Client: An arginine in one of my target's loops stands out at the binding site. The target is the HTH-type transcriptional regulator MT1864/Rv1816-like C-terminal domain-containing protein from Bradyrhizobium.

Its sequence is: MVSNSWDRRLADELIAELEAYTGERRSVREMRKFLALKAYRGLLDRLHSARRGKTSHQALRSVAYAMREFAIERPVLAAAALRTPATDCREWNEAHARLDDFMLNLLAECRIHGKAANTALCTLKSLVRGFVLHEVLNSFLTAFSYADVYDGAIDIFIAGTSALPGDSDADVR

My starting minibinder, 76 residues long, is: MSAKELKELAKSLKRLLKLFKGFSDDDDEDLKMMIKMIKAFAPVLSAAAASSSSSSTPPKVEKSRSNFLRFIFSLL

Folding the sequences together gives this model.
């Protein structure tokens, strides 16, 4: 019998990452950078795979599911990915930007640009973070599975993207 | 949670504490807080495991667990 408790999973994942960290200076900032870079690479690989062979809203939905799946499978990395890069660390900022650029490009394929794309991306990030945190804490207290509630939340998000103020006349037609 | 599961979690937390104490920036506020939270959580687990006749997780363990999980997600 293997325990599936979030407590043990988080502790053991963090132990494994700290034991894998081989930097000469052990500092919280360097630990956070190490974890964040690993998380961005792992997540981006998952998102590329999830997108492959799909278009528009189908790709966006698939990517949103992959974001949750990654966070459930690697919660320590997912938490590390949420921290803002240090402003003076080019490598960290560039890795974060590549993930954002992937998402903005996907939104552009859905014909969502500019301010609307930025709003949609912020909304999706908030939705994923909020749902994963609620799932880890079991704080929704819902009769339905977290996966089912998330599926419905992604439906709301995708339907709502057509209501965003567009920066082109094509969105208003 | 079984007494075995509580003991294994306590072992993991003790190992994690040891790893964090090896960090060179002892004055870091987030590091101090993580060490403090792990130090608070591990004894509660050990005490609960020692009284393993309970069929459910004690309220003290559930509160400390929730605090630990919220803290970890805010720290990283």
């Amino acid at each position: 019998m293997v325990s599936n408790s979030w407590d043990r999973r988080l502790a053991d994942e963090l132990i494994a990452e700290l034991e894998a960290y081989t930097g000469e200076r052990r500092s919280v900032r360097e630990m956070r950078k190490f974890l964040a870079l690993k998380a961005y690479r792992g997540l981006l690989d998952r998102l590329h795979s999830a997108r492959r062979g799909k278009t528009s809203h189908q790709a966006l939905r698939s990517v949103a599911y992959a974001m949750r799946e990654f966070a459930i499978e690697r919660p320590v990395l997912a938490a590390a990915a949420l921290r803002t890069p240090a402003t003076d660390c080019r490598e960290w900022n560039e890795a974060h930007a590549r993930l954002d650029d992937f998402m903005l490009n996907l939104l552009a394929e859905c014909r969502i640009h500019g301010k609307a794309a930025n709003t949609a991306l912020c909304t999706l990030k908030s939705l994923v973070r909020g749902f994963v945190l609620h799932e880890v804490l079991n704080s929704f207290l819902t009769a339905f599975s977290y996966a089912d509630v998330y599926d419905g939340a992604i439906d709301i998000f995708i339907a709502g993207t057509s209501a965003l103020p567009g920066d082109s006349d094509a969105d208003v037609r | 949670m079984s007494a075995k599961e509580l003991k294994e979690l306590a072992k993991s937390l003790k190992r994690l504490l040891k790893l964090f104490k090896g960090f060179s920036d002892d004055d870091d506020e987030d590091l101090k807080m993580m060490i403090k939270m792990i130090k608070a959580f591990a004894p509660v687990l050990s005490a609960a495991a020692a009284s393993s006749s309970s069929s459910s997780t004690p309220p003290k363990v559930e509160k400390s667990r929730s605090n630990f999980l919220r803290f970890i997600f805010s720290l990283l």

Consultant: That arginine, R83, hydrogen-bonds to the backbone at the binder's C-terminus. The binder's first helix lies along target L14, I15 and L18, the following loop meets target R26 to V28, and its third helix reaches target D7 and V136. These contacts and all the outcomes come from computed structures, so real binding may differ.

Client: If we introduce L16F+D30G, should we expect the binder to improve?

Consultant: No, expect a large decline. In the first helix, F16 keeps target L14 and I15 and adds L18. In the second, G30 gives up the salt bridge to target R32, although binder D28 forms one instead. Crowding by the ring or a helix loosened by glycine could be responsible.

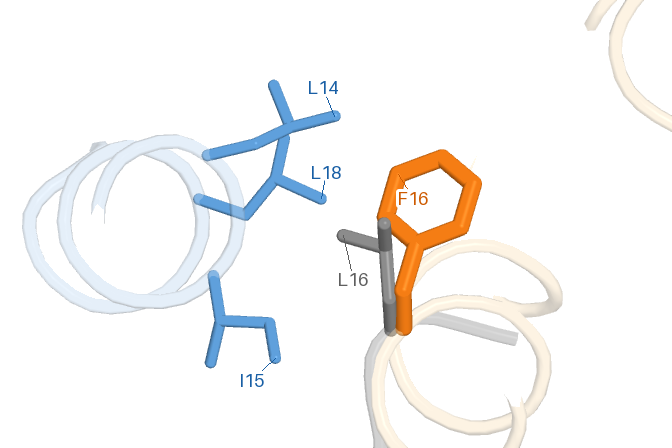
L16F, with the old side chain in gray, the new one in orange, and target L14, I15 and L18 in blue. Here and below, any dashes link polar atoms that lie close in one sampled model; a bond that most other predictions lack is treated as absent in the text.

Client: Good or bad for binding: L76D?

Consultant: Bad, by prediction. The binder's terminal leucine rests against target V76 and A79, its backbone bonded to R83. Aspartate holds no lasting contact, probably because a charge suits that nonpolar patch poorly.

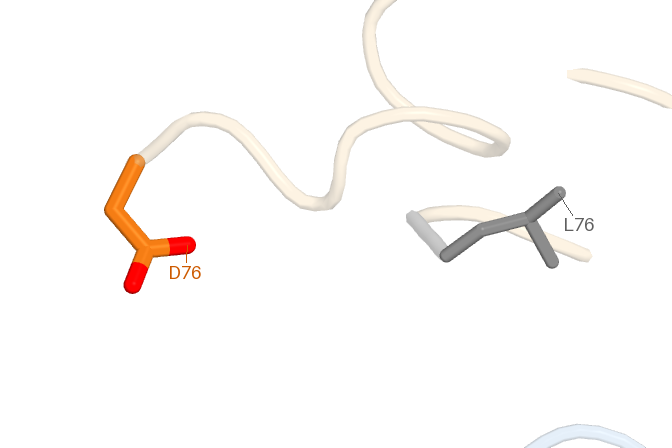
L76D, with the old binder overlaid on the new pose.

Client: Is L16H+L69N a gain, a loss or neutral?

Consultant: A large predicted loss. Binder L16 covers target L14 and I15, while L69, in the third helix, touches target D7, L10, V136 and L137. The variant cannot be placed reliably, so lost hydrophobic packing is only a plausible explanation.

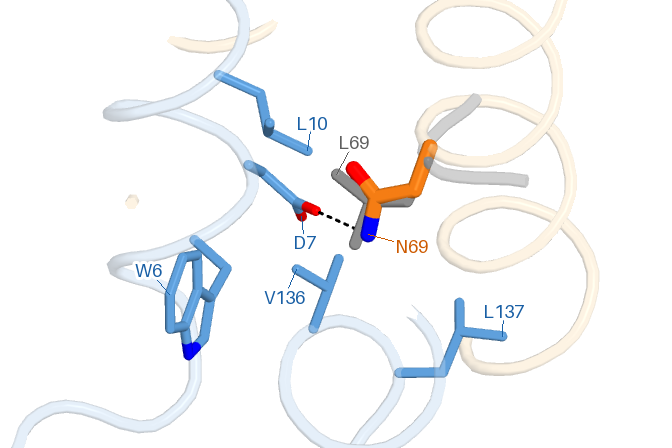
L69N, with target W6, D7, L10, V136 and L137.

Client: How would you describe the impact of L75F?

Consultant: Positive, as modelled. At the end of the third helix, leucine offers only backbone hydrogen bonds to target R32 and R83. Phenylalanine keeps these and settles against target V28 and M31, which seems to outweigh binder F20 losing M31. This becomes the best design so far, and we build on it.

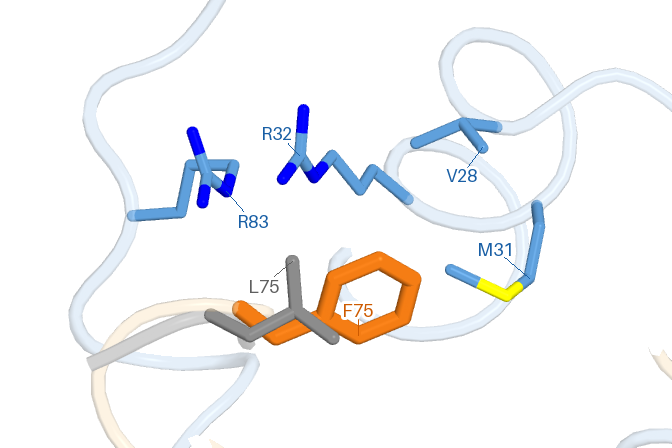
L75F, with target V28, M31, R32 and R83.

Client: Should we expect an improvement from adding R70K?

Consultant: No, expect no meaningful change. Either long, positive side chain leans from the third helix onto target L137. We keep R70.

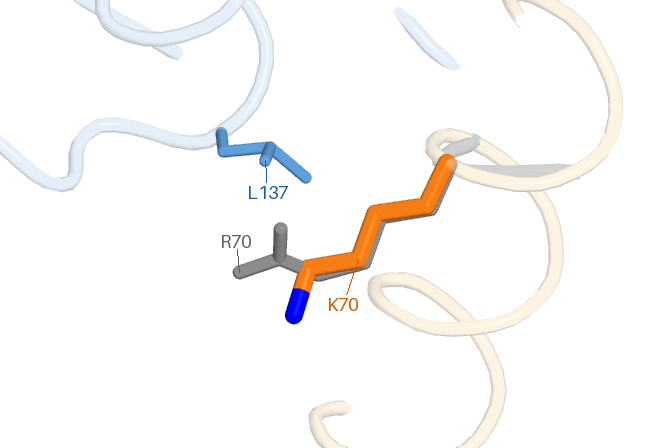
R70K, with target L137.

Client: Is L76Q good or bad for binding?

Consultant: Bad, the prediction says. Glutamine's backbone bonds to target R32 and R83, but leucine's packing against V76 and A79 disappears. Binder S24 also loses its hydrogen bonds to target R26. Polar contacts at the tail apparently cannot replace the nonpolar ones.

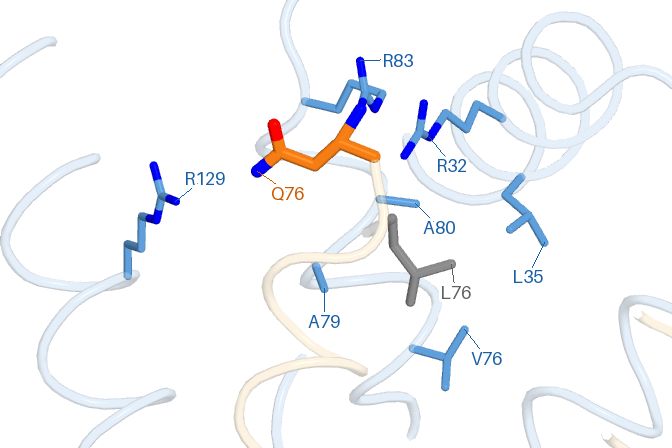
L76Q, with target residues including R32, V76, A79 and R83.

Client: Would you label L76N a gain, a loss or neutral?

Consultant: A predicted loss. Asparagine retains the backbone bond to target R83 but also lets go of V76 and A79. Since neutral amides suffer as well as aspartate, the likely problem is missing hydrophobic contact, beyond any effect of charge.

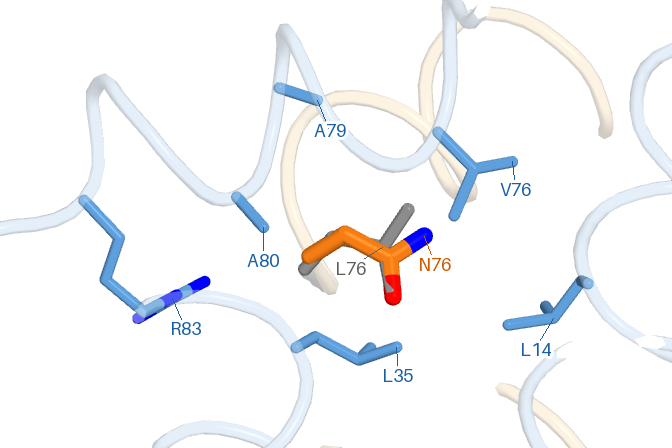
L76N, with target residues including V76, A79 and R83.

Client: What impact does L69F have?

Consultant: Negligible, as computed. In the best design so far, L69 touches target D7, V136 and L137. Phenylalanine keeps D7 and exchanges the others for L10, seemingly an even trade. The mutation is not kept.

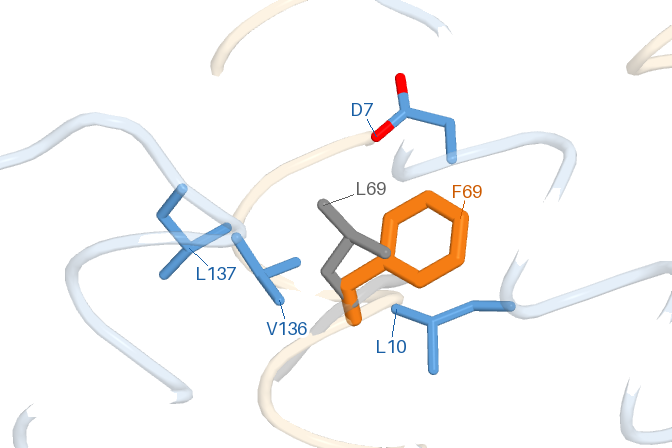
L69F, with target D7, L10, V136 and L137.

Client: Would F20W+S24Q improve the binder?

Consultant: No, expect a decline. W20, in the first helix, keeps target L14 and L18 and adds M31. In the loop, Q24 preserves the backbone pairing with target R26 but loses serine's additional bond to that backbone. That loss or tryptophan's bulk may be the cost, but the pair cannot be separated.

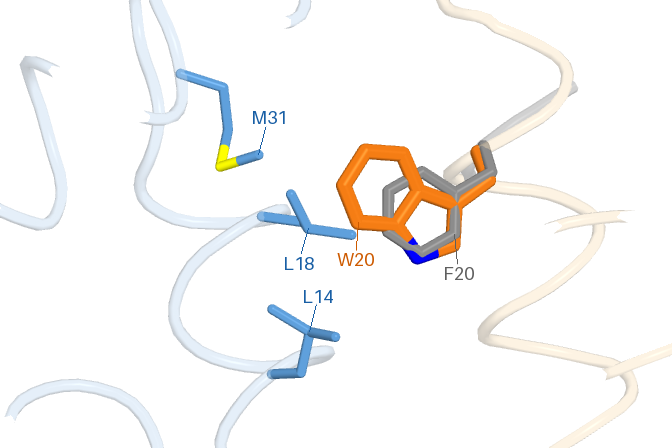
F20W, with target L14, L18 and M31.

Client: Good or bad: F23H+L31Y?

Consultant: Bad, by a wide predicted margin. From the binder's loop, F23 spans target L18, R26, S27, V28 and M31. Histidine reaches only R26, and neighbouring binder S24 loses its bonds to that residue. Position 31, in the second helix, touches target V28 either way. I suspect the loop loses its hydrophobic anchor, though tyrosine may contribute.

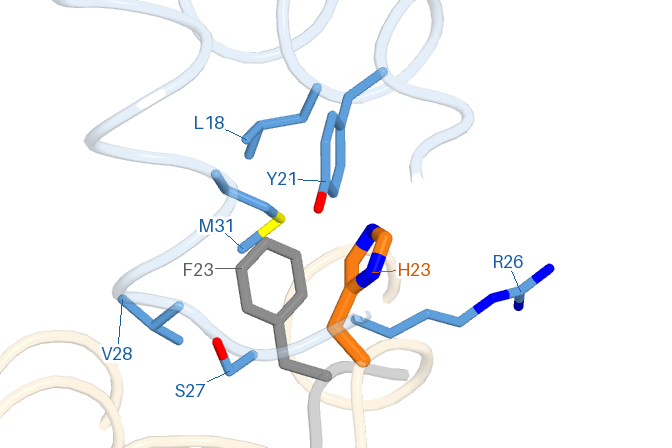
F23H, with target L18, Y21, R26, S27, V28 and M31.

Client: Gain, loss or neutral for D30R?

Consultant: A computed loss. Aspartate forms a salt bridge with target R32, whereas arginine puts a positive charge beside it, presumably turning attraction into repulsion.

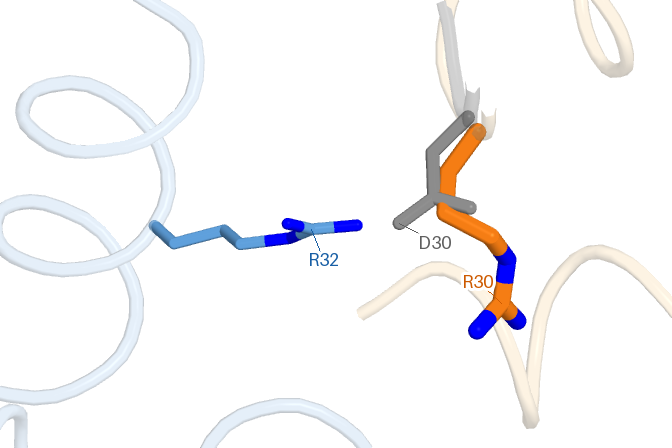
D30R, with target R32.

Client: How does F75W affect binding?

Consultant: Negatively, according to the prediction. Tryptophan keeps the backbone bonds and target M31, but trades target V28 for packing against R32. Binder S74 also loses its backbone bond to target R83, so the larger ring may unsettle the helix end. F75 stays.

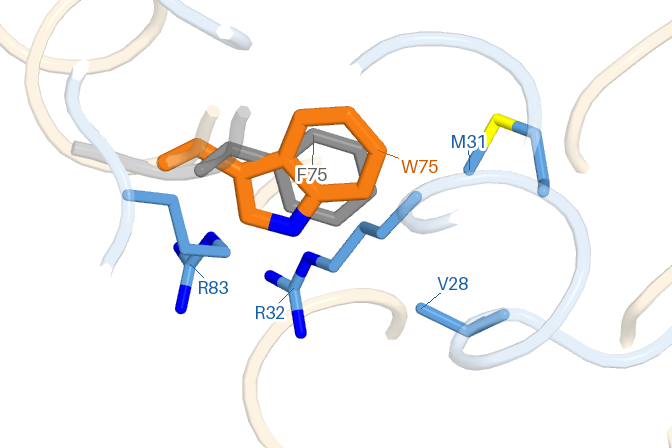
F75W, with target V28, M31, R32 and R83.

Client: If we introduce G22Q, should the binder improve?

Consultant: No, expect much the same result. Both residues merely graze target R26 from the end of the first helix, leaving the added side chain little to do. We keep glycine.

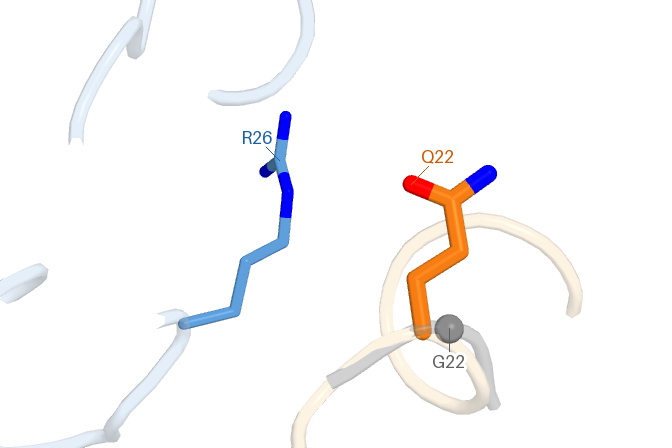
G22Q, with target R26.

Client: Is R15M good or bad?

Consultant: Neither, as modelled. Both lie against target I15 from the first helix, suggesting that methionine can stand in for arginine's nonpolar stem. R15 remains.

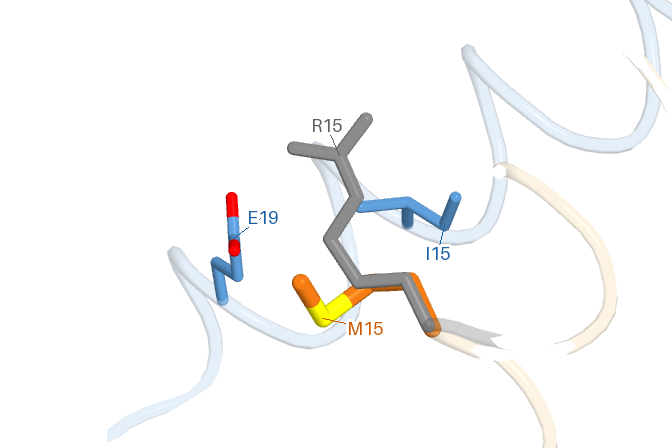
R15M, with target I15 and E19.

Client: Which label fits D26E+L69K: gain, loss or neutral?

Consultant: A predicted gain. Binder loop position 26 has no persistent target contact before or after. K69 keeps target D7, V136 and L137, adds W6 and L10, and hydrogen-bonds to the backbone of V136. Binder F68 also gains target D7 and A11, and F20 regains target M31. Lysine's long stem and polar tip plausibly suit this mixed surface, though no design isolates either mutation. Both join L75F in the best design so far.

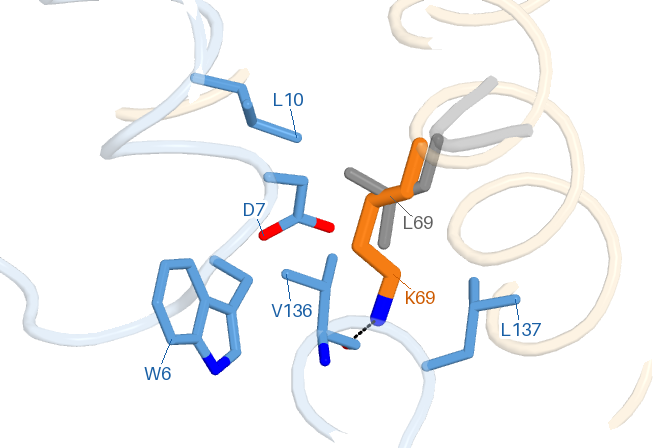
L69K, with target W6, D7, L10, V136 and L137.

Client: How would you describe the effect of M34L+L76A?

Consultant: Negative, by prediction. Neither residue at position 34, in the second helix, steadily engages the target. Binder A76 keeps target V76 and the R83 bond but falls short of A79, while binder D25 loses target S27 and V28. Alanine may be too small, although M34L could alter the binder's own packing.

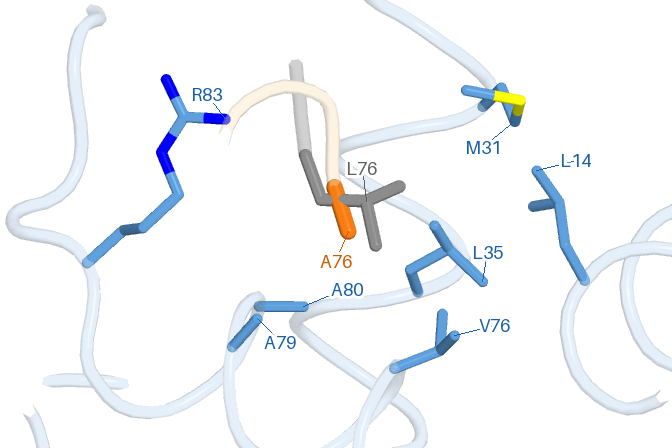
L76A, with target residues including V76, A79 and R83.

Client: Should we expect F41H+S66Y to improve things?

Consultant: No, expect a decline. In the second helix, H41 loses phenylalanine's faint touch on target D7. In the third, Y66 rests on target L137, which serine only brushes. Binder K69 swaps its bond to the backbone of target V136 for a salt bridge with D7. That rearrangement may be the cost, but neither mutation can be blamed alone.

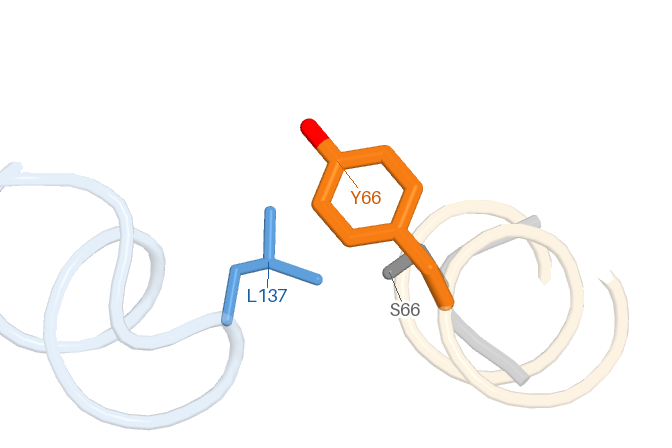
S66Y, with target L137.

Client: Which design comes out best overall?

Consultant: D26E+L69K+L75F, predicted to be far better than the start, with a confidently modelled interface.

Its sequence is: MSAKELKELAKSLKRLLKLFKGFSDEDDEDLKMMIKMIKAFAPVLSAAAASSSSSSTPPKVEKSRSNFKRFIFSFL

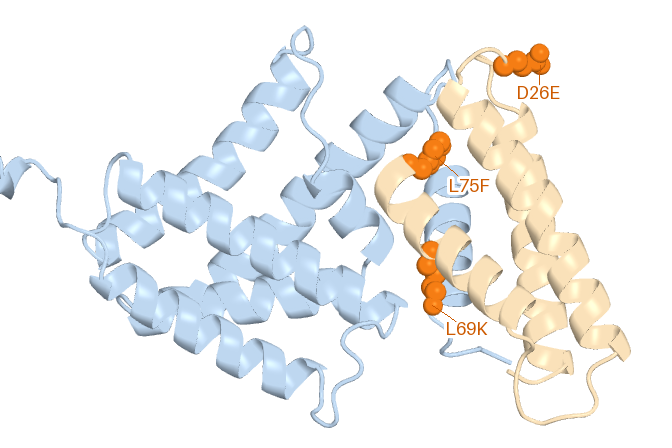
The final complex, with the target in pale blue, the binder in pale orange, and side chains changed from the start as orange spheres.

Client: What does this target want from a binder?

Consultant: The predictions favor a hydrophobic face with polar contacts around it. Binder L16, L19 and F20 cover the target's L14, I15 and L18 patch, F23 and F75 share target V28 and M31, and L76 meets target V76 and A79. Binder F73, never varied, sits among target L10, A79, V132, L133 and V136.

Around that face, they favor an acid at binder position 30 facing target R32, serine at 24 bonding to the backbone of target R26, and a tail whose backbone reaches target R83. Position 69 accepts leucine or phenylalanine, but fares best as lysine, alongside E26.

They argue against polar residues at binder position 76, a positive charge at 30 and tryptophan at 75. Paired mutations also suggest caution about replacing L16 or F23, or shrinking L76.